The starting design was a nanobody set against RNA polymerase subunit sigma-54 from Thalassospira, possibly a single domain of that protein.

Target: MKVPVQITYRDVDQSDALDERIRFKVQKLEETFDRMTSCHVVVERPQSSHAHGNRFAVHFGINVPGKEIMVKRDSADHAHEDVYIALKNSFQAARRQLKEYADKMRNH

Starting nanobody: QVQLVESGGGLVQAGGSLRLSCAASGSDISIAGTGWYRQAPGKQRELVAAILRSGKLDYADSVKGRFTLSRDNAKNTVYLQMNSLKPEDTAVYYCNVYGDDDYWGQGTQVTVSS

Predicted starting complex, target first:
């Protein structure tokens, strides 16, 4: 892994399988944009509802030279009752945003 | 295209055994992370057992000593041997393969009666 990755778990049990999957997803982001300098991933269960409140959110903070790219965290599409689906959805959003950033850089 | 076909679920008495199979096509499971996850009604999907991309095995505490994950690379198939089954093991069991992308099977029902 070429880029420092920090993973924070908030009210979510860490496992080796989840940790490896997250690090692999970050590696895929790094392959999409090779000037990424670091990544911080937060996995959490937002404390918002008493009923049916076991939803997970995954957030990517991606550092590039000169700025941080924050994946939108307020979308309902990124939260899910299944942490692995939440991770997949957030990763896809992060990859899309990173590609858009990379395309803008190329047009300068 | 990657396809995952689970089989081996069913109804079994407590204390009994089942063997789940997941046959993969379109992906080489010898170089991917693979394993089994389960979801009971009203609960979140949870890890049961996985072979990590590193080759490390990761079992949920609730199944250690009772379940054994194995892989047959020649058949491109992953197995879950479930022994000493308990009613708490009742769930839909999903096969997972992750490499460049994540793939999930349709799930197979396991029901353990008391």
């Amino acid at each position: 892994m070429k880029v420092p990755v920090q993973i924070t778990y908030r009210d979510v049990d860490q496992s080796d399988a989840l940790d490896e999957r997250i690090r692999f997803k970050v590696q895929k982001l790094e392959e999409t944009f090779d000037r990424m300098t670091s990544c911080h991933v937060v996995v959490e269960r937002p404390q918002s509802s008493h009923a049916h409140g076991n939803r997970f959110a995954v957030h990517f903070g991606i550092n590039v030279p000169g700025k941080e790219i924050m994946v939108k965290r307020d979308s309902a599409d990124h939260a899910h009752e299944d942490v692995y689906i939440a991770l997949k959805n957030s990763f896809q959003a992060a990859r899309r945003q990173l590609k858009e950033y990379a395309d803008k850089m190329r047009n300068h | 295209q990657v396809q995952l076909v689970e089989s081996g679920g069913g109804l079994v008495q407590a204390g009994g055994s089942l063997r789940l199979s997941c046959a993969a096509s379109g992906s080489d499971i010898s170089i991917a992370g693979t394993g089994w996850y389960r979801q009971a009604p009203g609960k979140q999907r949870e890890l049961v057992a996985a072979i990590l991309r590193s080759g490390k095995l990761d079992y949920a505490d609730s199944v250690k000593g009772r379940f054994t994950l194995s892989r047959d690379n020649a058949k491109n198939t992953v197995y879950l041997q479930m022994n000493s089954l308990k009613p708490e093991d009742t769930a839909v069991y999903y096969c997972n393969v992750y490499g460049d992308d994540d793939y999930w099977g349709q799930g197979t029902q396991v029901t353990v009666s008391s």

Residues are numbered sequentially along each chain, not by an antibody scheme. All structures and binding effects described here were inferred by computation, and none was observed experimentally.

The nanobody lay along a target helix running from acidic D16 and E20 to basic R21, K25 and K28. CDR2 covered the acidic end and CDR3 the basic end. From the binder's framework, Y37 and W104 packed against target Y84, and R45 formed a salt bridge with target D82. Each round modified the working design, meaning the best so far.

## Round 1: position 98

Y98->D replaced a CDR3 tyrosine that hydrogen-bonded to target E20 and packed against R21. The replacement was predicted to leave binding about the same and was not kept. The aspartate formed salt bridges with target R21, K25 and K28, but these gains were probably offset by the lost hydrogen bond and a looser CDR2.

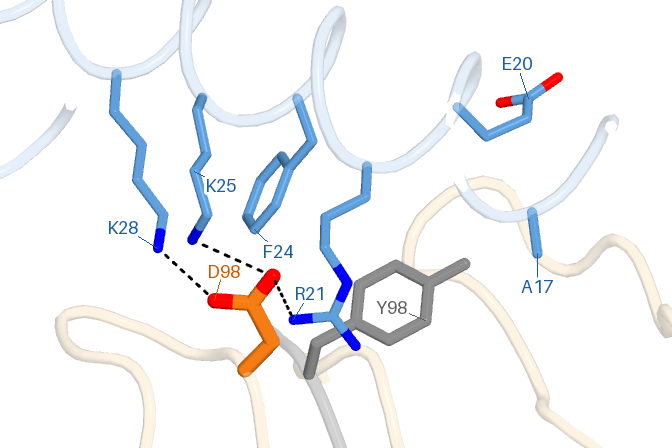
Y98->D near target E20, R21, K25 and K28, with the old side chain gray, the new one orange and target residues blue. Here and below, any dashes link polar atoms that lie close in one sampled model; a bond that most other predictions lack is treated as absent in the text.

## Round 2: positions 58, 98 and 102

In D58->S/Y98->G/D102->N, the old residues had respectively bonded to the backbone of target D16 and A17, contacted E20 and R21, and paired with K25. The result was a decline in predicted binding, and the variant was dropped. No reliable pose emerged, and no single replacement could be blamed.

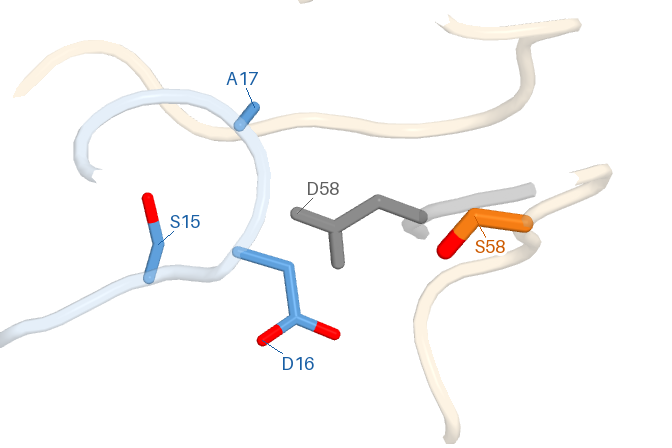
D58->S beside target S15, D16 and A17.

## Round 3: position 98

Y98->R put a positive charge where the tyrosine had touched target E20 and R21. This variant was expected to bind worse and was set aside. Its placement was uncertain, but arginine was plausibly repelled by the basic residues that aspartate had paired with.

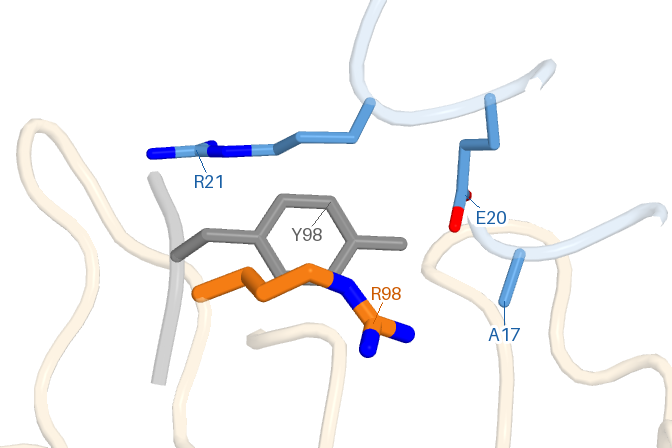
Y98->R near target A17, E20 and R21.

## Round 4: position 102

D102->N neutralized the CDR3 aspartate that paired with target K25. The working design remained the better predicted binder. The variant could not be placed with confidence, but since asparagine nearly matches aspartate in shape, the missing charge was the likely cause.

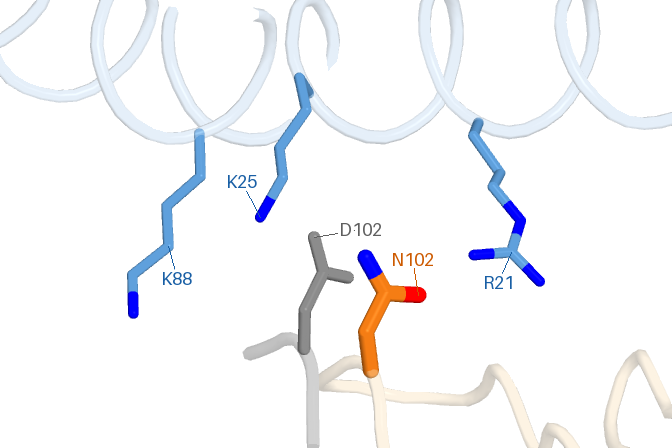
D102->N near target R21, K25 and K88.

## Round 5: position 56

K56->N replaced the CDR2 lysine that formed a salt bridge with target D16. Computed affinity held roughly steady, and the lysine stayed. Asparagine made no lasting contact, suggesting that this bridge contributed little here.

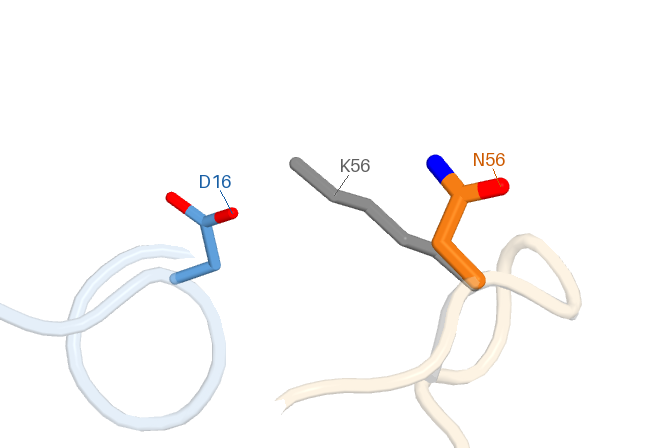
K56->N beside target D16.

## Round 6: positions 53, 96 and 101

R53->Y/N96->D/D101->N changed three loop residues. Binder R53 had packed against target E20 and F24, N96 had hydrogen-bonded to R21, and D101 had grazed R95. The set lowered predicted binding and was discarded. With no dependable pose, the cause remained unresolved.

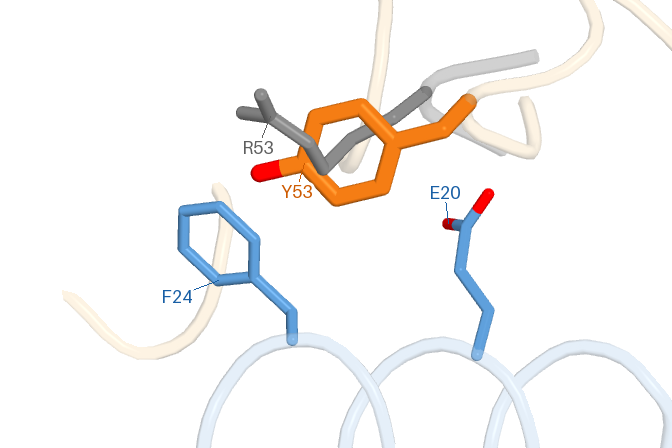
R53->Y near target E20 and F24, with the variant laid onto the earlier design's pose.

## Round 7: positions 53, 56 and 96

R53->E/K56->N/N96->Y altered the binder's contacts with target E20 and F24, D16, and R21, respectively. Modelled binding declined, no clear pose formed, and nothing was kept. K56->N had been tolerated alone, which pointed to the other replacements or the combination. Glutamate near target E20 may have been repelled.

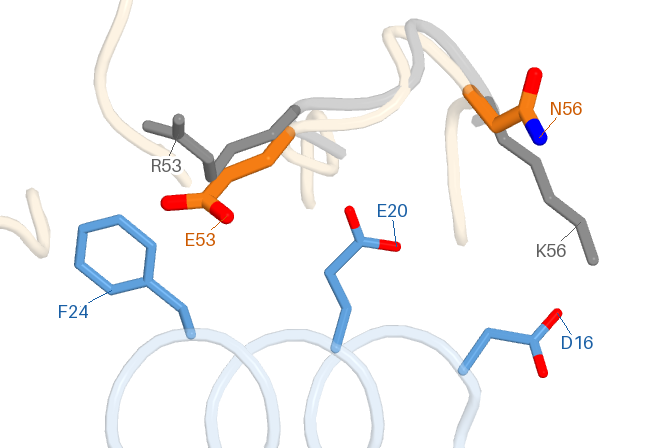
R53->E/K56->N near target D16, E20 and F24.

## Round 8: positions 52 and 102

L52->F/D102->S enlarged a CDR2 leucine resting on target D16, A17 and E20, and removed the acid paired with K25. The variant was predicted to bind worse and was dropped. Its pose was unresolved. Given round 4, the lost charge might have been enough, so phenylalanine could not be judged.

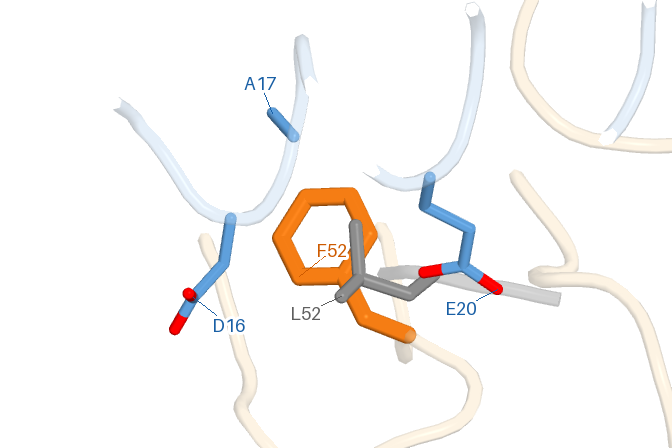
L52->F beside target D16, A17 and E20.

## Round 9: position 53

R53->G removed a side chain that packed against target E20 and F24, at a position whose backbone also bonded to E20. The variant outperformed the working design in predicted binding and took its place. The backbone bond survived, binder Y98 reached target F24, and binder D102 gained a salt bridge with R21, although binder S54 lost its bond to E20. Less bulk or a more flexible backbone probably let the loops settle closer.

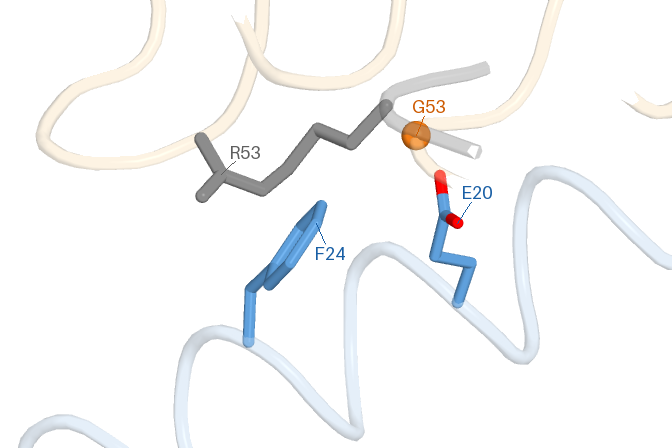
R53->G near target E20 and F24.

## Round 10: positions 32, 52 and 98

In A32->P/L52->F/Y98->L, the CDR1 alanine had no steady contact, the leucine lay on target D16, A17 and E20, and the tyrosine touched E20, R21 and F24. Computed affinity fell sharply, and the set was rejected. No trustworthy pose showed why, though proline could have distorted CDR1 and leucine could not make tyrosine's hydrogen bond.

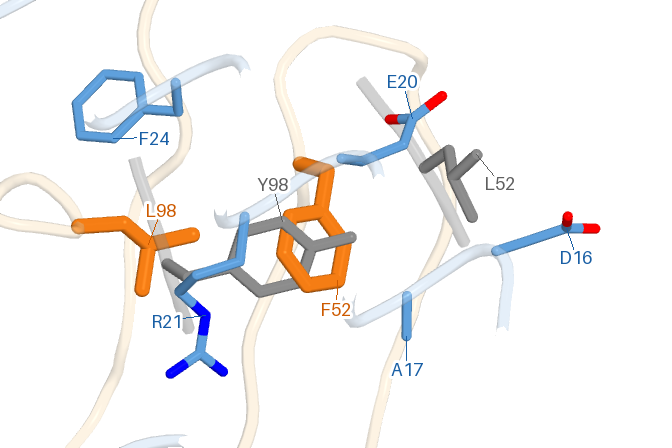
Y98->L/L52->F near target D16, A17, E20, R21 and F24.

## Round 11: positions 53 and 58

G53->L/D58->Y enlarged two CDR2 residues, one bonded through its backbone to target E20 and the other to the backbone of D16 and A17. The pair was predicted to lower binding greatly and was discarded. No settled pose was found, and crowding at either site was possible.

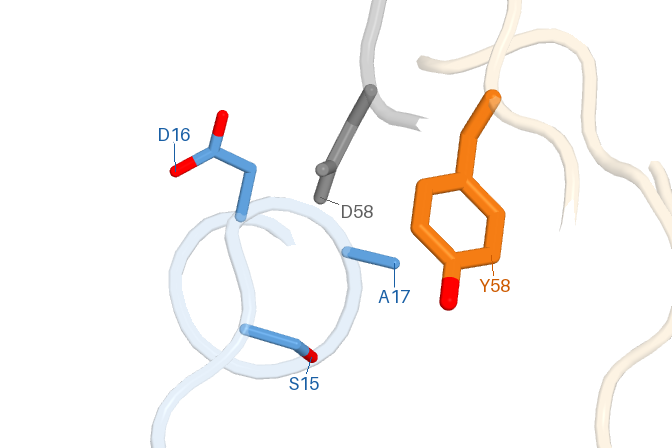
D58->Y beside target S15, D16 and A17.

## Round 12: positions 54 and 58

S54->N/D58->E replaced a serine that brushed target E20 and the aspartate bonded to the backbone of D16 and A17. Predicted binding improved, and this became the working design. Binder E58 kept those bonds and added packing against target S15, while N54 still only skimmed E20. The longer acid may have fitted the start of the helix better, despite the like charge of target D16, but neither replacement was tested alone.

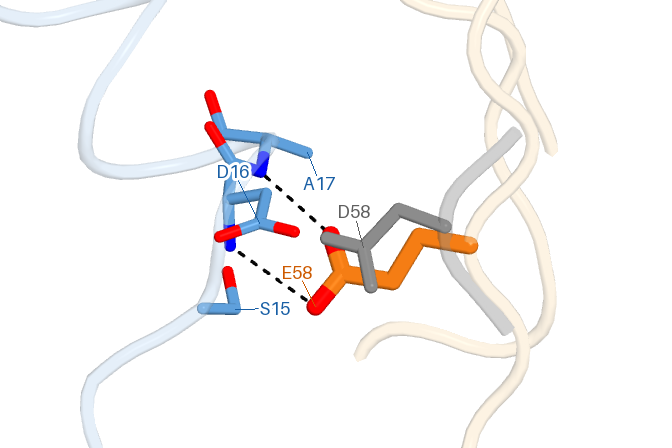
D58->E beside target S15, D16 and A17.

## Round 13: positions 58 and 98

E58->H/Y98->D replaced that glutamate along with the tyrosine on target E20, R21 and F24. The variant was expected to bind far worse and was not kept. The binder shifted, with H58 against target A17 and Y84 and D98 paired with R21 and K25, while framework R45 lost its bridge to target D82. Losing the backbone bonds at position 58 may have freed the binder to slide.

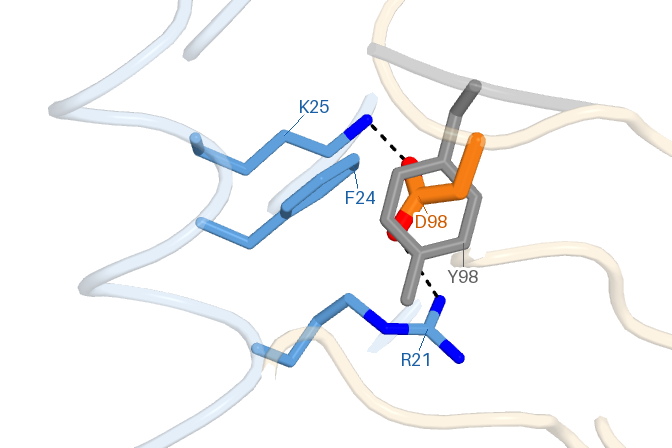
Y98->D near target R21, F24 and K25, with the old binder laid onto the new pose.

## Round 14: positions 52, 54 and 98

L52->F/N54->S/Y98->D changed the leucine on target D16, A17 and E20, the asparagine skimming E20, and the tyrosine on E20, R21 and F24. The working design stayed far ahead in predicted binding. The variant had no credible pose to explain the drop.

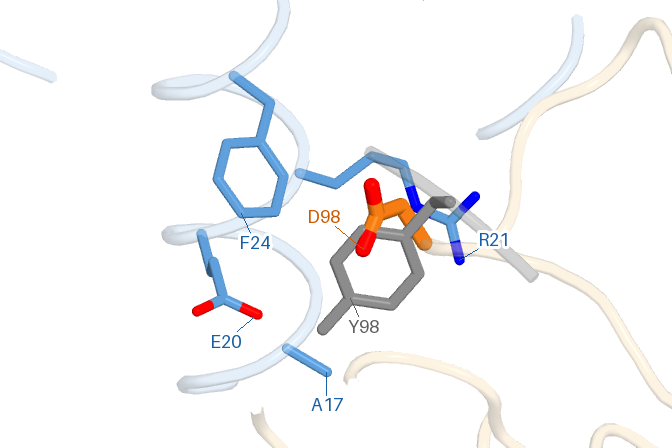
Y98->D near target A17, E20, R21 and F24, with the variant laid onto the earlier design's pose.

## Round 15: positions 28, 52 and 98

D28->N/L52->F/Y98->D changed the same leucine and tyrosine, plus a CDR1 aspartate with no steady target contact. Modelled affinity fell steeply, and the set was dropped. In a shifted pose, binder F52 packed against target A17 and E20, and D98 paired with K25 and K28. Binder G53 and K56 lost their bonds to target E20 and D16, though N54 gained one to E20. These trades did not clearly account for so large a loss.

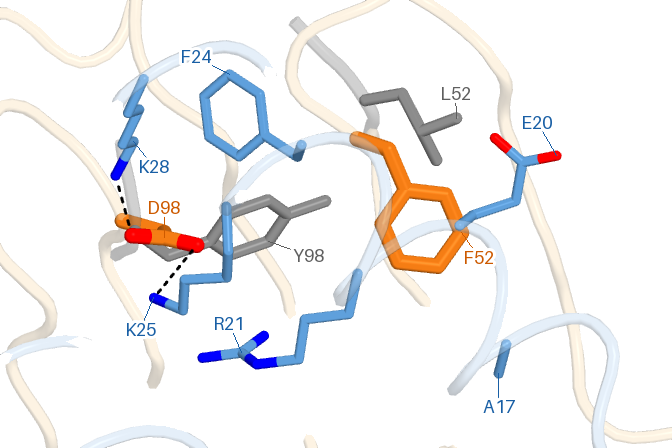
Y98->D/L52->F near target A17, E20, R21, F24, K25 and K28, with the old binder laid onto the new pose.

## Round 16: position 31

I31->E replaced a CDR1 isoleucine that had no regular contact with the target. It was predicted to weaken binding greatly and was not kept. The glutamate made no steady contact either, and binder K56 lost its bridge to target D16. The contacts explained little, so an indirect effect on loop shape was possible.

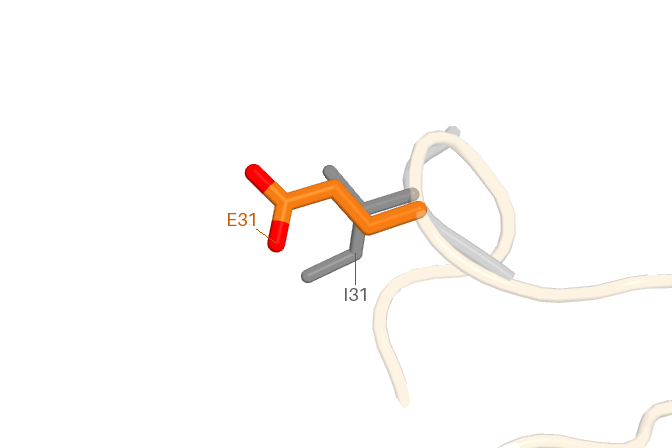
I31->E, with the old binder laid onto the new pose and no target residue close enough to draw.

## Round 17: positions 53, 100 and 102

G53->L/D100->I/D102->S replaced the glycine bonded to target E20 and two aspartates, the first paired with K28 and the second with R21 and K25. A large decline in computed binding followed, and the variant was rejected. Its pose was undetermined, but the lost salt bridges and added bulk were both plausible causes.

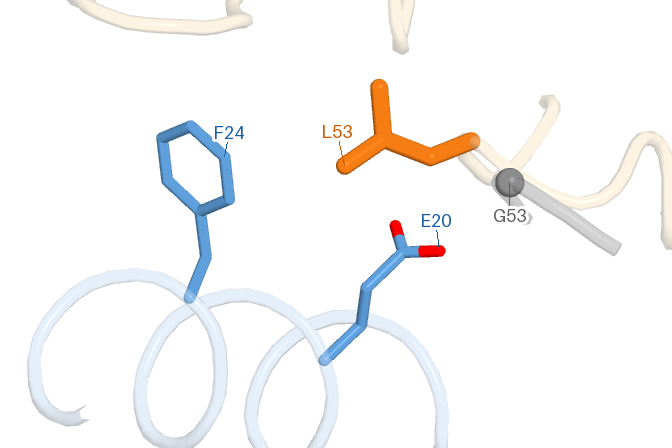
G53->L near target E20 and F24.

## Round 18: positions 31, 52 and 98

I31->E/L52->F/Y98->D changed the CDR1 isoleucine clear of the target, the leucine on target D16, A17 and E20, and the tyrosine on E20, R21 and F24. The variant was predicted to bind better and became the working design. Binder F52 packed against target A17, E20 and R21, D98 touched F24 and paired with K25, and binder E31 grazed F24. Binder N54 gained a hydrogen bond to target E20 as G53 lost its own.

The gain appeared to depend on the combination, since I31->E alone had fared very poorly, as had the other two replacements in rounds 14 and 15. The contacts did not reveal why these three worked together.

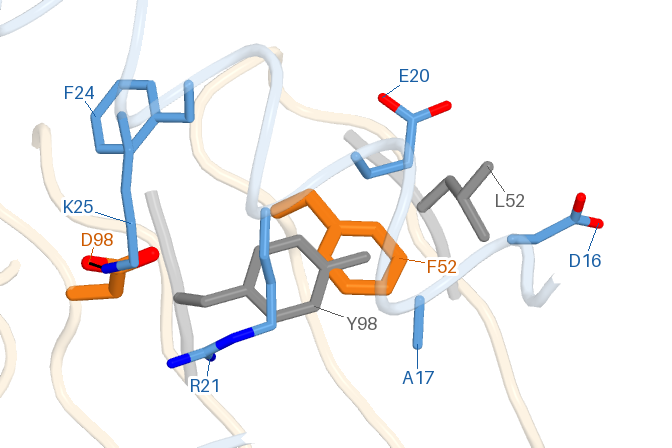
Y98->D/L52->F near target D16, A17, E20, R21, F24 and K25.

## Round 19: position 53

G53->I added a branched side chain where glycine now only brushed target F24. The working design remained much the better predicted binder. Isoleucine packed against F24, but binder F52 lost target R21 and N54 lost its bond to E20. Bulk here probably displaced the neighbors, consistent with every larger residue tried at this position.

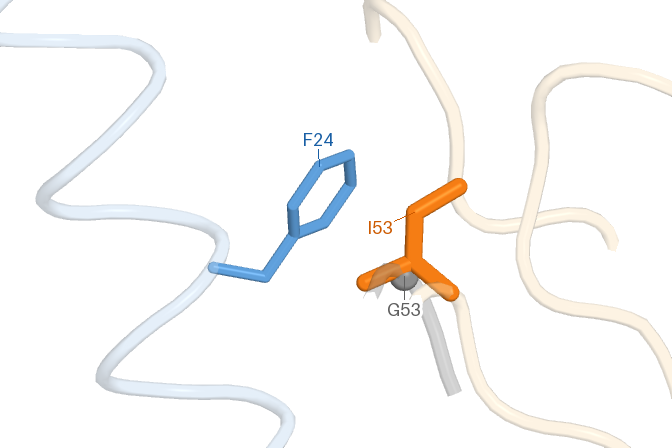
G53->I beside target F24.

## The final design

The best design came from round 18 and carried I31->E/L52->F/R53->G/S54->N/D58->E/Y98->D. It had a confidently modelled interface and was predicted to bind far better than the start.

Final nanobody: QVQLVESGGGLVQAGGSLRLSCAASGSDISEAGTGWYRQAPGKQRELVAAIFGNGKLEYADSVKGRFTLSRDNAKNTVYLQMNSLKPEDTAVYYCNVDGDDDYWGQGTQVTVSS

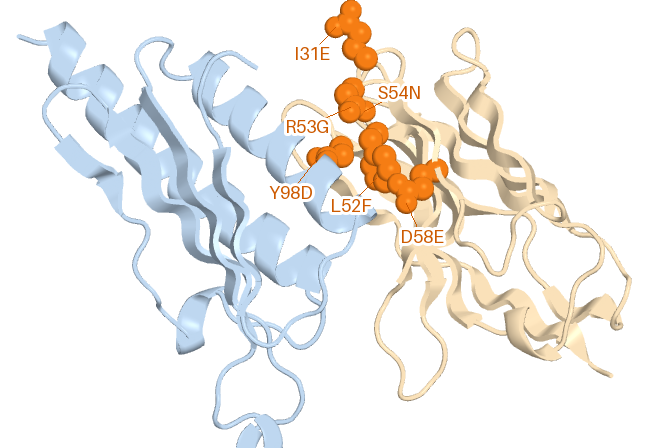
The whole final complex, with the target pale blue, the binder pale orange and side chains differing from the start as orange spheres.

The predictions favored an acidic CDR3 facing the target's basic patch. Binder D98 paired with target K25, D100 with K28, D101 with R95, and D102 with R21 and K25. The charge at 102 had the most direct support, whereas aspartate at 98 brought no gain alone. Binder Y37 and N96 hydrogen-bonded to target R21, and the framework, never varied, held target Y84 through Y37, R45 and W104, and D82 through R45.

In CDR2, the predictions favored glycine at 53, with asparagine at 54 bonding to target E20 and an acid at 58 near the start of the helix. Phenylalanine at 52 suited target A17, E20 and R21, but featured in a gain only alongside binder E31 and D98. The changes to avoid, by these predictions, were bulk at 53, a positive charge at 98, a neutral residue at 102, and glutamate at 31 without its two partners.